# Side-chain replacements in a nanobody against an Hpt domain-containing protein

A largely helical surface that mixes aromatic rings with amides and charged groups poses a double problem: a binder must cover the nonpolar patches while leaving the polar groups with partners or water. The site examined here, on an Hpt domain-containing protein from Desulfobacterales, was of this kind. All structures and binding outcomes below came from computation rather than experiment.

Target sequence: MKQTITVKSKIKKFIPQFLENTKNDIELLKKSLQAKNYDEIHRNAHSMKGYAKPFGFGYLGELAAQLQQAAKDQAFEDAESLIEELDEYYDNIEIVYS

Starting nanobody: QVQLQESGGGLVQAGGSLRLSCAASGGTSSLYTMAWFRQAPGKAREFAAGINTYLRITDYEDSVKGRFTISRDNAKNTMYLQMNSLKPEDTAVYYCAASRNKLILEFSDEENYNYWGKGTQVTVSS

A model of the two together, with the target as the first chain:
């Protein structure tokens, strides 16, 4: 299912960097989950929560906040589900510039 | 008191490389945004490169894109500017600037920066 995101034209030049950072963070989250490294999941989720909203990606930020909490609780299945949802969300991003 | 100290400037032939360093000291936690500005003789100071470590983005003035790379070592509180394929037009005093504001996206606006170094001279001979 595609996920249409409206992004301000004045930040368009930063979107490639944002998307690369987000992809790398999701890949790191997958590795951290397999290692059950909840401290790293928490740190990474906190970072994603911080940078998502300024770029207009509020839902990404909401998923990251839920993942941060799941890591704090050391809830493996919740964290796994949220990381899968992050991955699917990323793969279905469609950007419209305003 | 935050202090910024540039180093690594000097004389280099066209086509050569230099790496500038900007070491921050004196209460340097939360210097999220840093930038390099440069001032050529007889010209206004202009933006060259910027980095925001909270938002994890960089930006460059068009004339240096692909030749200059900005980076930061947060553990050492040091920012770098790797300058490759240098041209005589790159001759300038290079200034380090920093801000605690983590949400800066407009790197070229000098008013965004609270802390400034004294500058280091870069001279590129033809």
């Amino acid at each position: 299912m595609k996920q249409t995101i409206t992004v301000k034209s004045k930040i368009k030049k930063f979107i490639p960097q944002f998307l690369e950072n987000t992809k790398n963070d999701i890949e790191l989250l997958k590795k951290s989950l397999q290692a059950k490294n909840y401290d790293e999941i928490h740190r990474n989720a906190h970072s994603m929560k911080g940078y998502a909203k300024p770029f207009g990606f509020g839902y990404l930020g909401e998923l990251a906040a839920q993942l941060q909490q799941a890591a704090k609780d050391q809830a493996f299945e919740d964290a796994e589900s949220l990381i899968e949802e992050l991955d699917e969300y990323y793969d279905n991003i469609e950007i419209v510039y305003s | 008191q935050v202090q910024l100290q540039e180093s690594g400037g000097g004389l280099v032939q066209a086509g050569g490389s230099l790496r500038l360093s900007c070491a921050a000291s004196g209460g340097t936690s939360s210097l999220y945004t840093m930038a390099w500005f440069r001032q050529a003789p007889g010209k206004a100071r202009e933006f060259a490169a910027g980095i925001n470590t909270y938002l994890r983005i960089t930006d460059y003035e068009d004339s240096v894109k692909g030749r200059f790379t900005i980076s930061r070592d947060n553990a050492k509180n040091t920012m770098y500017l790797q300058m490759n394929s240098l041209k005589p037009e790159d001759t300038a005093v290079y200034y380090c600037a920093a801000s605690r504001n983590k949400l800066i996206l407009e790197f070229s606006d000098e008013e965004n920066y609270n802390y400034w170094g004294k500058g280091t001279q870069v001279t590129v001979s033809s």

Numbering ran sequentially along each chain, without an antibody scheme. Initially, binder residues 54–59 in the CDR2 loop and Leu105 and Phe107 in CDR3 formed the interface. Each trial modified the best binder so far, termed the incumbent.

## Trial 1. Y54D, I57M and F107Y

Checked in silico, Y54D with I57M and F107Y looked like a large downgrade. Binder Tyr54 had rested against target Gly50, Ile57 against target Phe14, Gln17 and Phe55, and Phe107 against target Phe14. The variant could not be placed reliably, and no single replacement could be blamed.

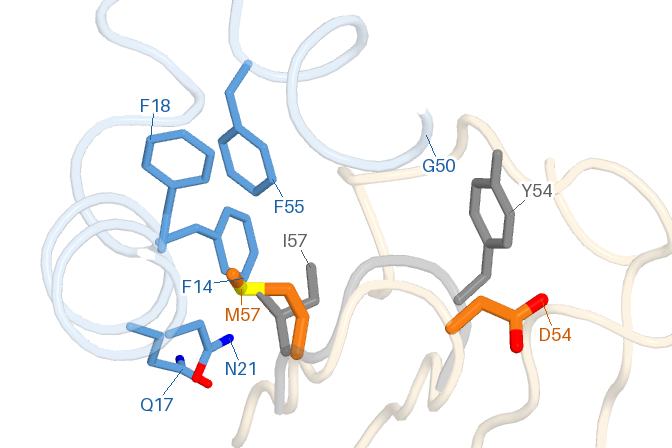
I57M and Y54D near target Phe14, Gln17, Gly50 and Phe55, with old side chains gray, new ones orange and target residues blue. Dashes in these pictures mark polar contacts in a single prediction; the text counts only contacts that most of the models share.

## Trial 2. I57V

Once I57V was in the sequence, predicted affinity was far lower. Valine, a carbon shorter than isoleucine, may have underfilled the space among target Phe14, Gln17 and Phe55 in this background, although no dependable complex was available to confirm it.

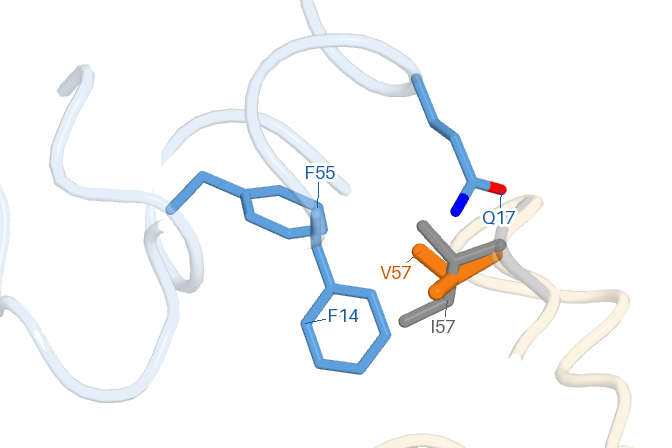
I57V overlaid on the earlier pose, with target Phe14, Gln17 and Phe55.

## Trial 3. Y32E, Y54K and I57V

With Y32E, Y54K and I57V applied, binding was predicted to be enhanced, and this variant became the incumbent. Binder position 32, in CDR1, had no steady contact before or after. Lys54 only grazed target Gly50 and Tyr51. Val57 retained target Phe14 and Gln17 but lost Phe55, while binder Leu105 gained target Ile11.

Since I57V alone had fared badly, its effect evidently depended on one or both accompanying replacements. The contacts did not explain how.

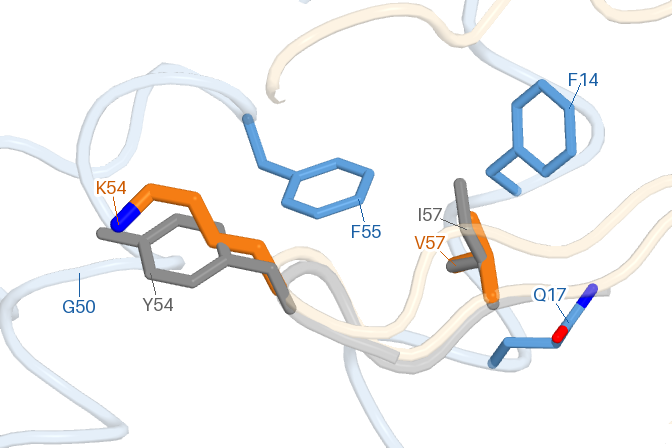
I57V and Y54K with target Phe14, Gln17, Gly50 and Phe55.

## Trial 4. R56Y, D59E and F107L

In silico, R56Y with D59E and F107L appeared a severe downgrade. Binder Arg56 had formed a salt bridge with target Asp25 and a backbone hydrogen bond with Asn21, while lying against Asn21 and Tyr51. Binder Asp59 had paired with target Lys13 and, like Phe107, contacted target Phe14. No credible arrangement emerged, and the individual effects remained unresolved.

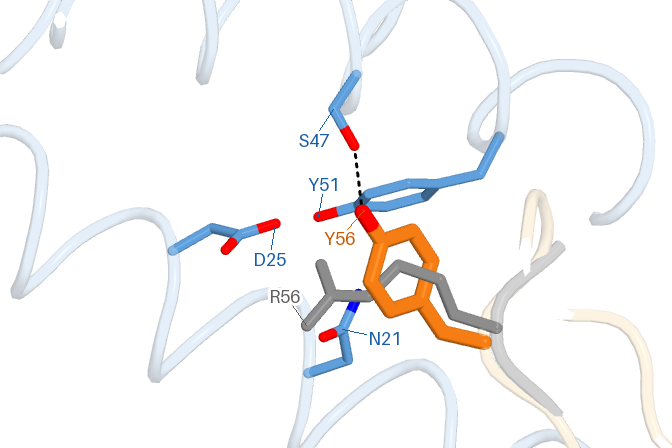
R56Y with target Asn21, Asp25, Ser47 and Tyr51.

## Trial 5. R56G

With R56G in place, expected affinity fell steeply. The binder's position became uncertain. Glycine offered neither a charge for target Asp25 nor a side chain to lie along Tyr51, and may also have loosened the loop.

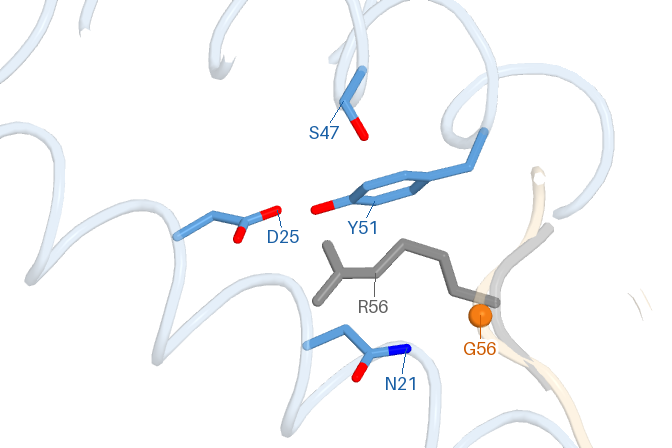
R56G overlaid on the earlier pose, with target Asn21, Asp25 and Tyr51.

## Trial 6. L105G

Applying L105G reduced modelled binding. Binder Leu105 had contacted target Ile11, Phe14 and Phe55, whereas glycine merely brushed Lys10, Ile11 and Phe14. Binder Ile104 took up contact with target Ile11 and Phe14, and Val57 reached target Phe55, but this apparently did not make up for the lost leucine.

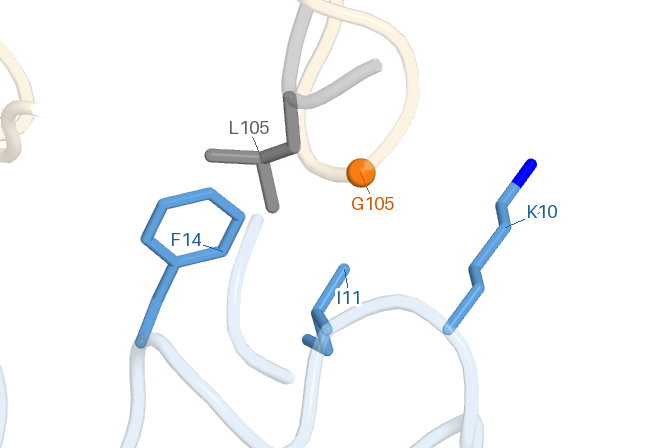
L105G with target Lys10, Ile11 and Phe14, the old binder overlaid on the new pose.

## Trial 7. L55F

Evaluated computationally, L55F looked like a major downgrade. Like leucine, the new ring lay against target Tyr51, Pro54 and Phe55. The residue added a backbone hydrogen bond to target Asn21, and binder Lys54 settled against target Gly50. However, binder Arg56 lost target Tyr51 and binder Leu105 lost target Ile11, suggesting that the extra bulk disturbed packing elsewhere.

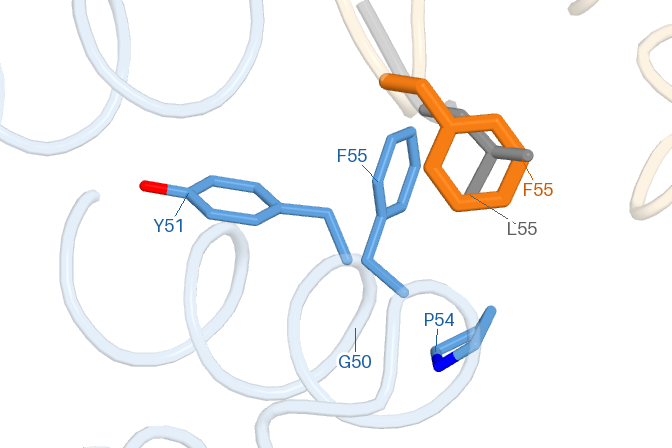
L55F with target Gly50, Tyr51, Pro54 and Phe55.

## Trial 8. E106D

Once E106D was introduced, predicted affinity was about unchanged, and the incumbent was kept. Binder Glu106, in CDR3, had formed a salt bridge with Lys10 in a target loop, whereas the shorter aspartate made no persistent contact. That ion pair probably contributed little.

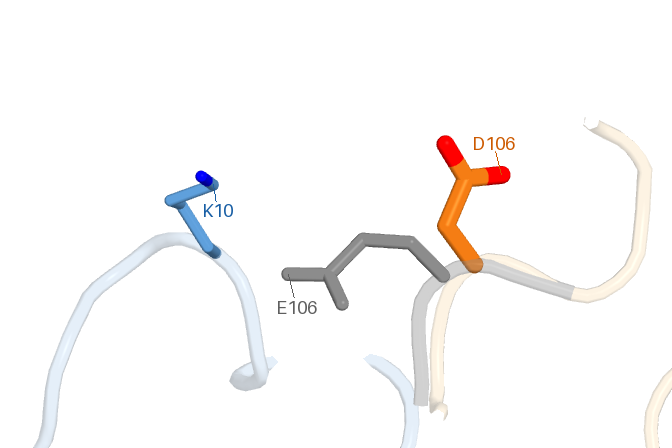
E106D with target Lys10.

## Trial 9. T58S

With T58S applied, computed binding was roughly maintained, and the replacement was not carried forward. Both residues made a backbone hydrogen bond with target Gln17, which apparently did not require threonine's methyl group.

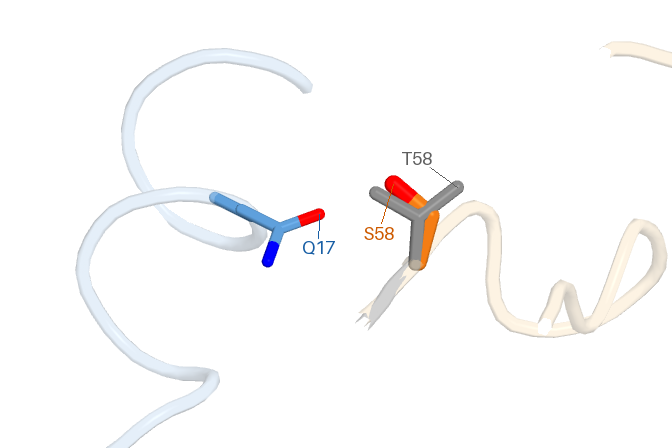
T58S with target Gln17.

## Trial 10. L55H

Checked in silico, L55H appeared much worse than the incumbent. No reliable binding geometry was found. The polar imidazole was presumably a poor substitute for leucine against the rings of target Tyr51, Pro54 and Phe55.

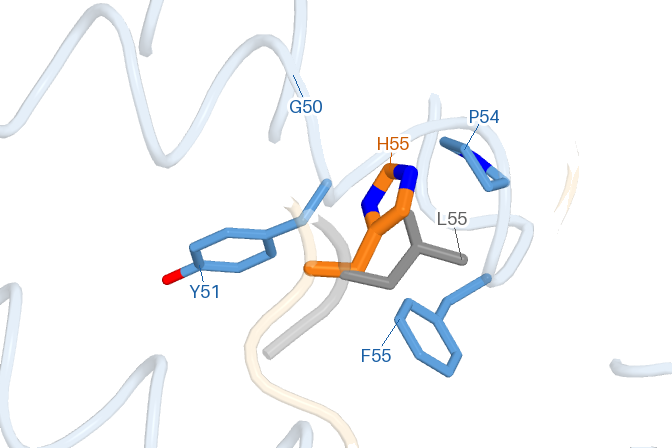
L55H overlaid on the earlier pose, with target Tyr51, Pro54 and Phe55.

## Trial 11. V57S

Once V57S was in the sequence, predicted affinity dropped sharply. Binder Val57 had sat against target Phe14 and Gln17, and the variant lacked a well-defined placement. Serine, smaller and more polar, probably covered the aromatic ring poorly.

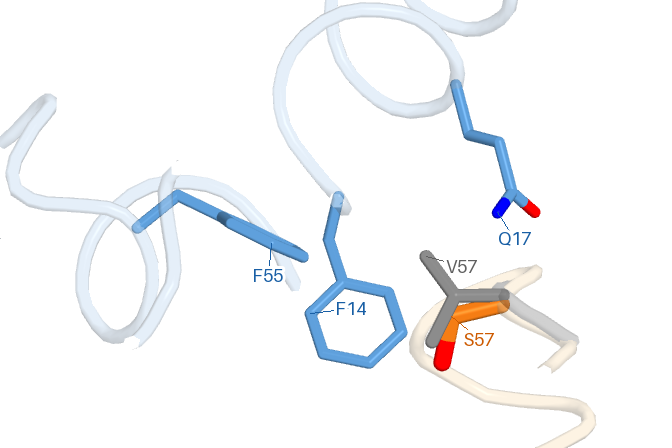
V57S overlaid on the earlier pose, with target Phe14, Gln17 and Phe55.

## Trial 12. R56H

With R56H applied, binding was expected to be greatly reduced. The complex could not be modelled with confidence. Histidine, shorter than arginine and mostly uncharged at neutral pH, was unlikely to preserve the salt bridge to target Asp25.

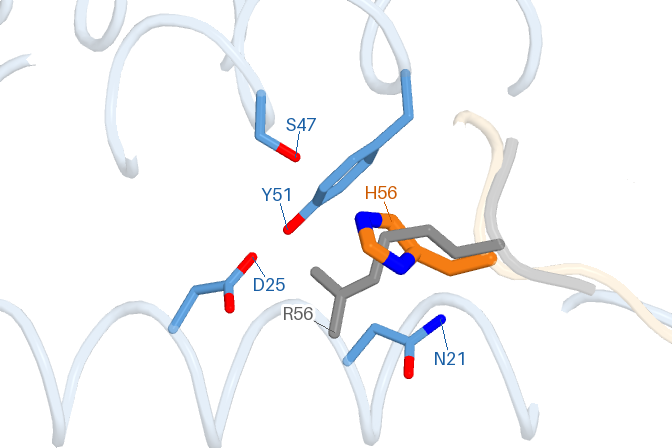
R56H overlaid on the earlier pose, with target Asn21, Asp25 and Tyr51.

## Trial 13. V57T

By computation, V57T looked like a large downgrade. Binder Thr57 still met target Phe14 but no longer Gln17. Because threonine nearly matched valine in shape, exchanging a methyl for a hydroxyl, the result implicated polarity more than size.

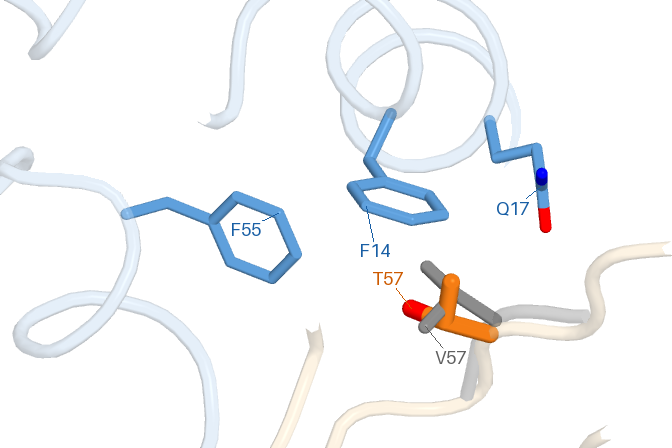
V57T with target Phe14, Gln17 and Phe55.

## Trial 14. R56G, T58F and E106L

Once R56G, T58F and E106L were introduced, predicted affinity was far lower. The original residues had supplied polar links to target Asn21 and Asp25, Gln17, and Lys10, respectively, and the variant gave no trustworthy complex. R56G had been very damaging alone, so little could be inferred about the other two.

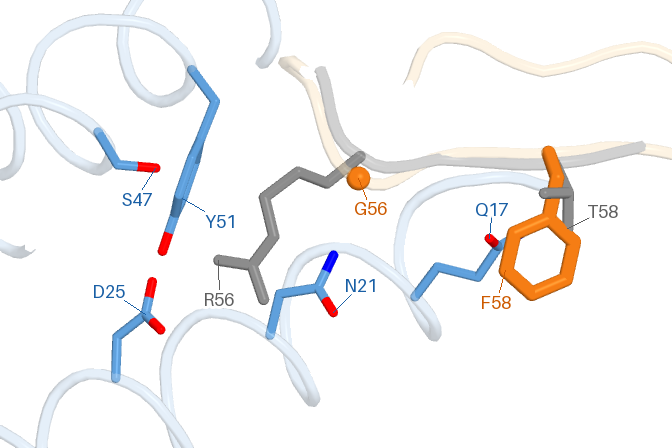
R56G and T58F overlaid on the earlier pose, with target Gln17, Asn21, Asp25 and Tyr51.

## Trial 15. L55R, R56Q and D59Q

Applying L55R, R56Q and D59Q greatly reduced modelled binding. The bound orientation was left unresolved. The replacements put a charge where leucine had met target Tyr51, Pro54 and Phe55, and neutralized the partners of target Asp25 and Lys13. Any of these could have contributed.

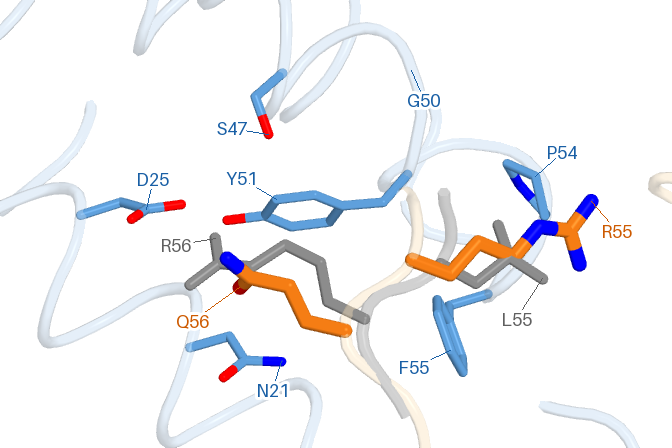
L55R and R56Q overlaid on the earlier pose, with target Asp25, Tyr51, Pro54 and Phe55.

## Trial 16. L103E

Checked in silico, L103E looked like an upgrade and gave a new incumbent. In CDR3, binder Leu103 had only skimmed target Pro54, whereas glutamate rested against it, and binder Lys54 gained firmer contact with target Gly50. The benefit may have come from closer seating on this helix, since no salt bridge to the target accounted for it.

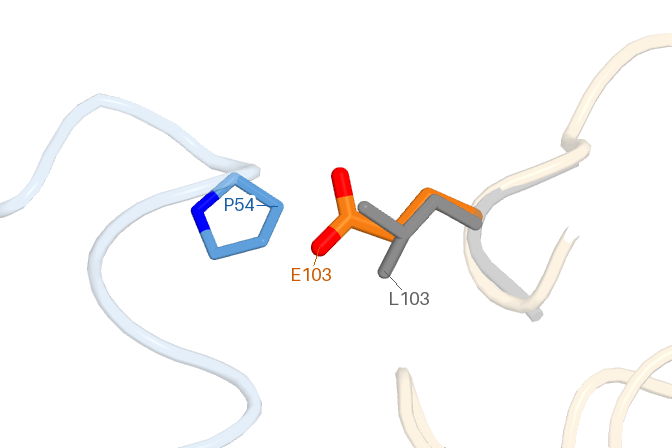
L103E with target Pro54.

## Trial 17. V57D

With V57D in the sequence, expected affinity was much lower. No convincing complex was obtained. Taking valine's place against target Phe14 and Gln17 would probably have stripped water from the carboxylate without adequate compensation, in keeping with the serine and threonine results.

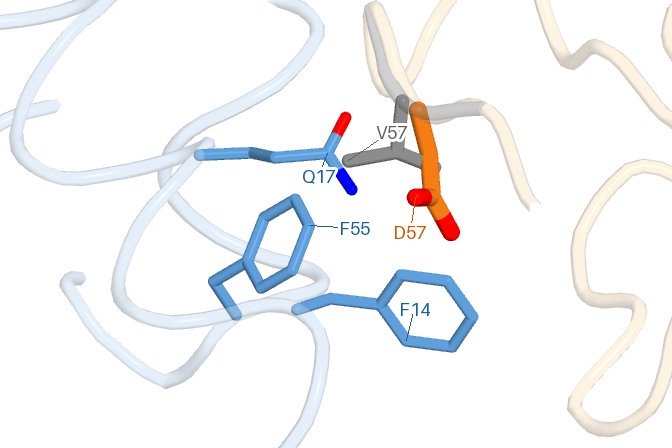
V57D overlaid on the earlier pose, with target Phe14, Gln17 and Phe55.

## Trial 18. L55P

With L55P applied, predicted binding was severely reduced. The binder could not be positioned reliably. Proline probably lacked leucine's reach toward target Tyr51, Pro54 and Phe55, and its constrained backbone may have distorted CDR2.

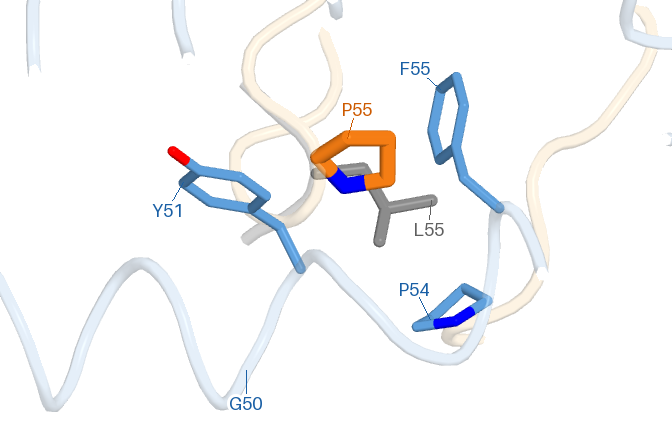
L55P with target Gly50, Tyr51, Pro54 and Phe55.

## Final design and target preferences

The best design carried Y32E, Y54K and I57V from trial 3 and L103E from trial 16. It was predicted to bind better than the starting nanobody, with a confidently modelled interface.

Final sequence: QVQLQESGGGLVQAGGSLRLSCAASGGTSSLETMAWFRQAPGKAREFAAGINTKLRVTDYEDSVKGRFTISRDNAKNTMYLQMNSLKPEDTAVYYCAASRNKEILEFSDEENYNYWGKGTQVTVSS

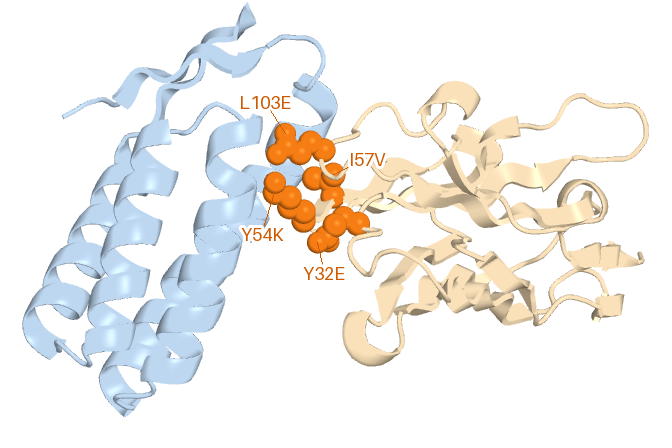
The final complex, with the target pale blue, the binder pale orange and side chains differing from the start as orange spheres.

The predictions favored an interface carried by binder positions 55–57 and supported by CDR3. Position 55 preferred leucine against target Tyr51, Pro54 and Phe55. Position 56 preferred arginine, whose length and charge suited target Asn21, Tyr51 and Asp25. Position 57 called for a branched aliphatic side chain against target Phe14 and Gln17, with valine succeeding only in designs that also had Glu32 and Lys54.

Binder Leu105 was worth keeping over target Ile11 and Phe14, and glutamate was favored over leucine at 103. Binder Asp59 paired with target Lys13 and Phe107 met target Phe14, although neither was varied alone. Positions 58 and 106 tolerated conservative replacements without gain.

The predictions argued against polar or charged residues at 57, aromatic rings or proline at 55, loss of the arginine at 56, and removal of the side chain at 105.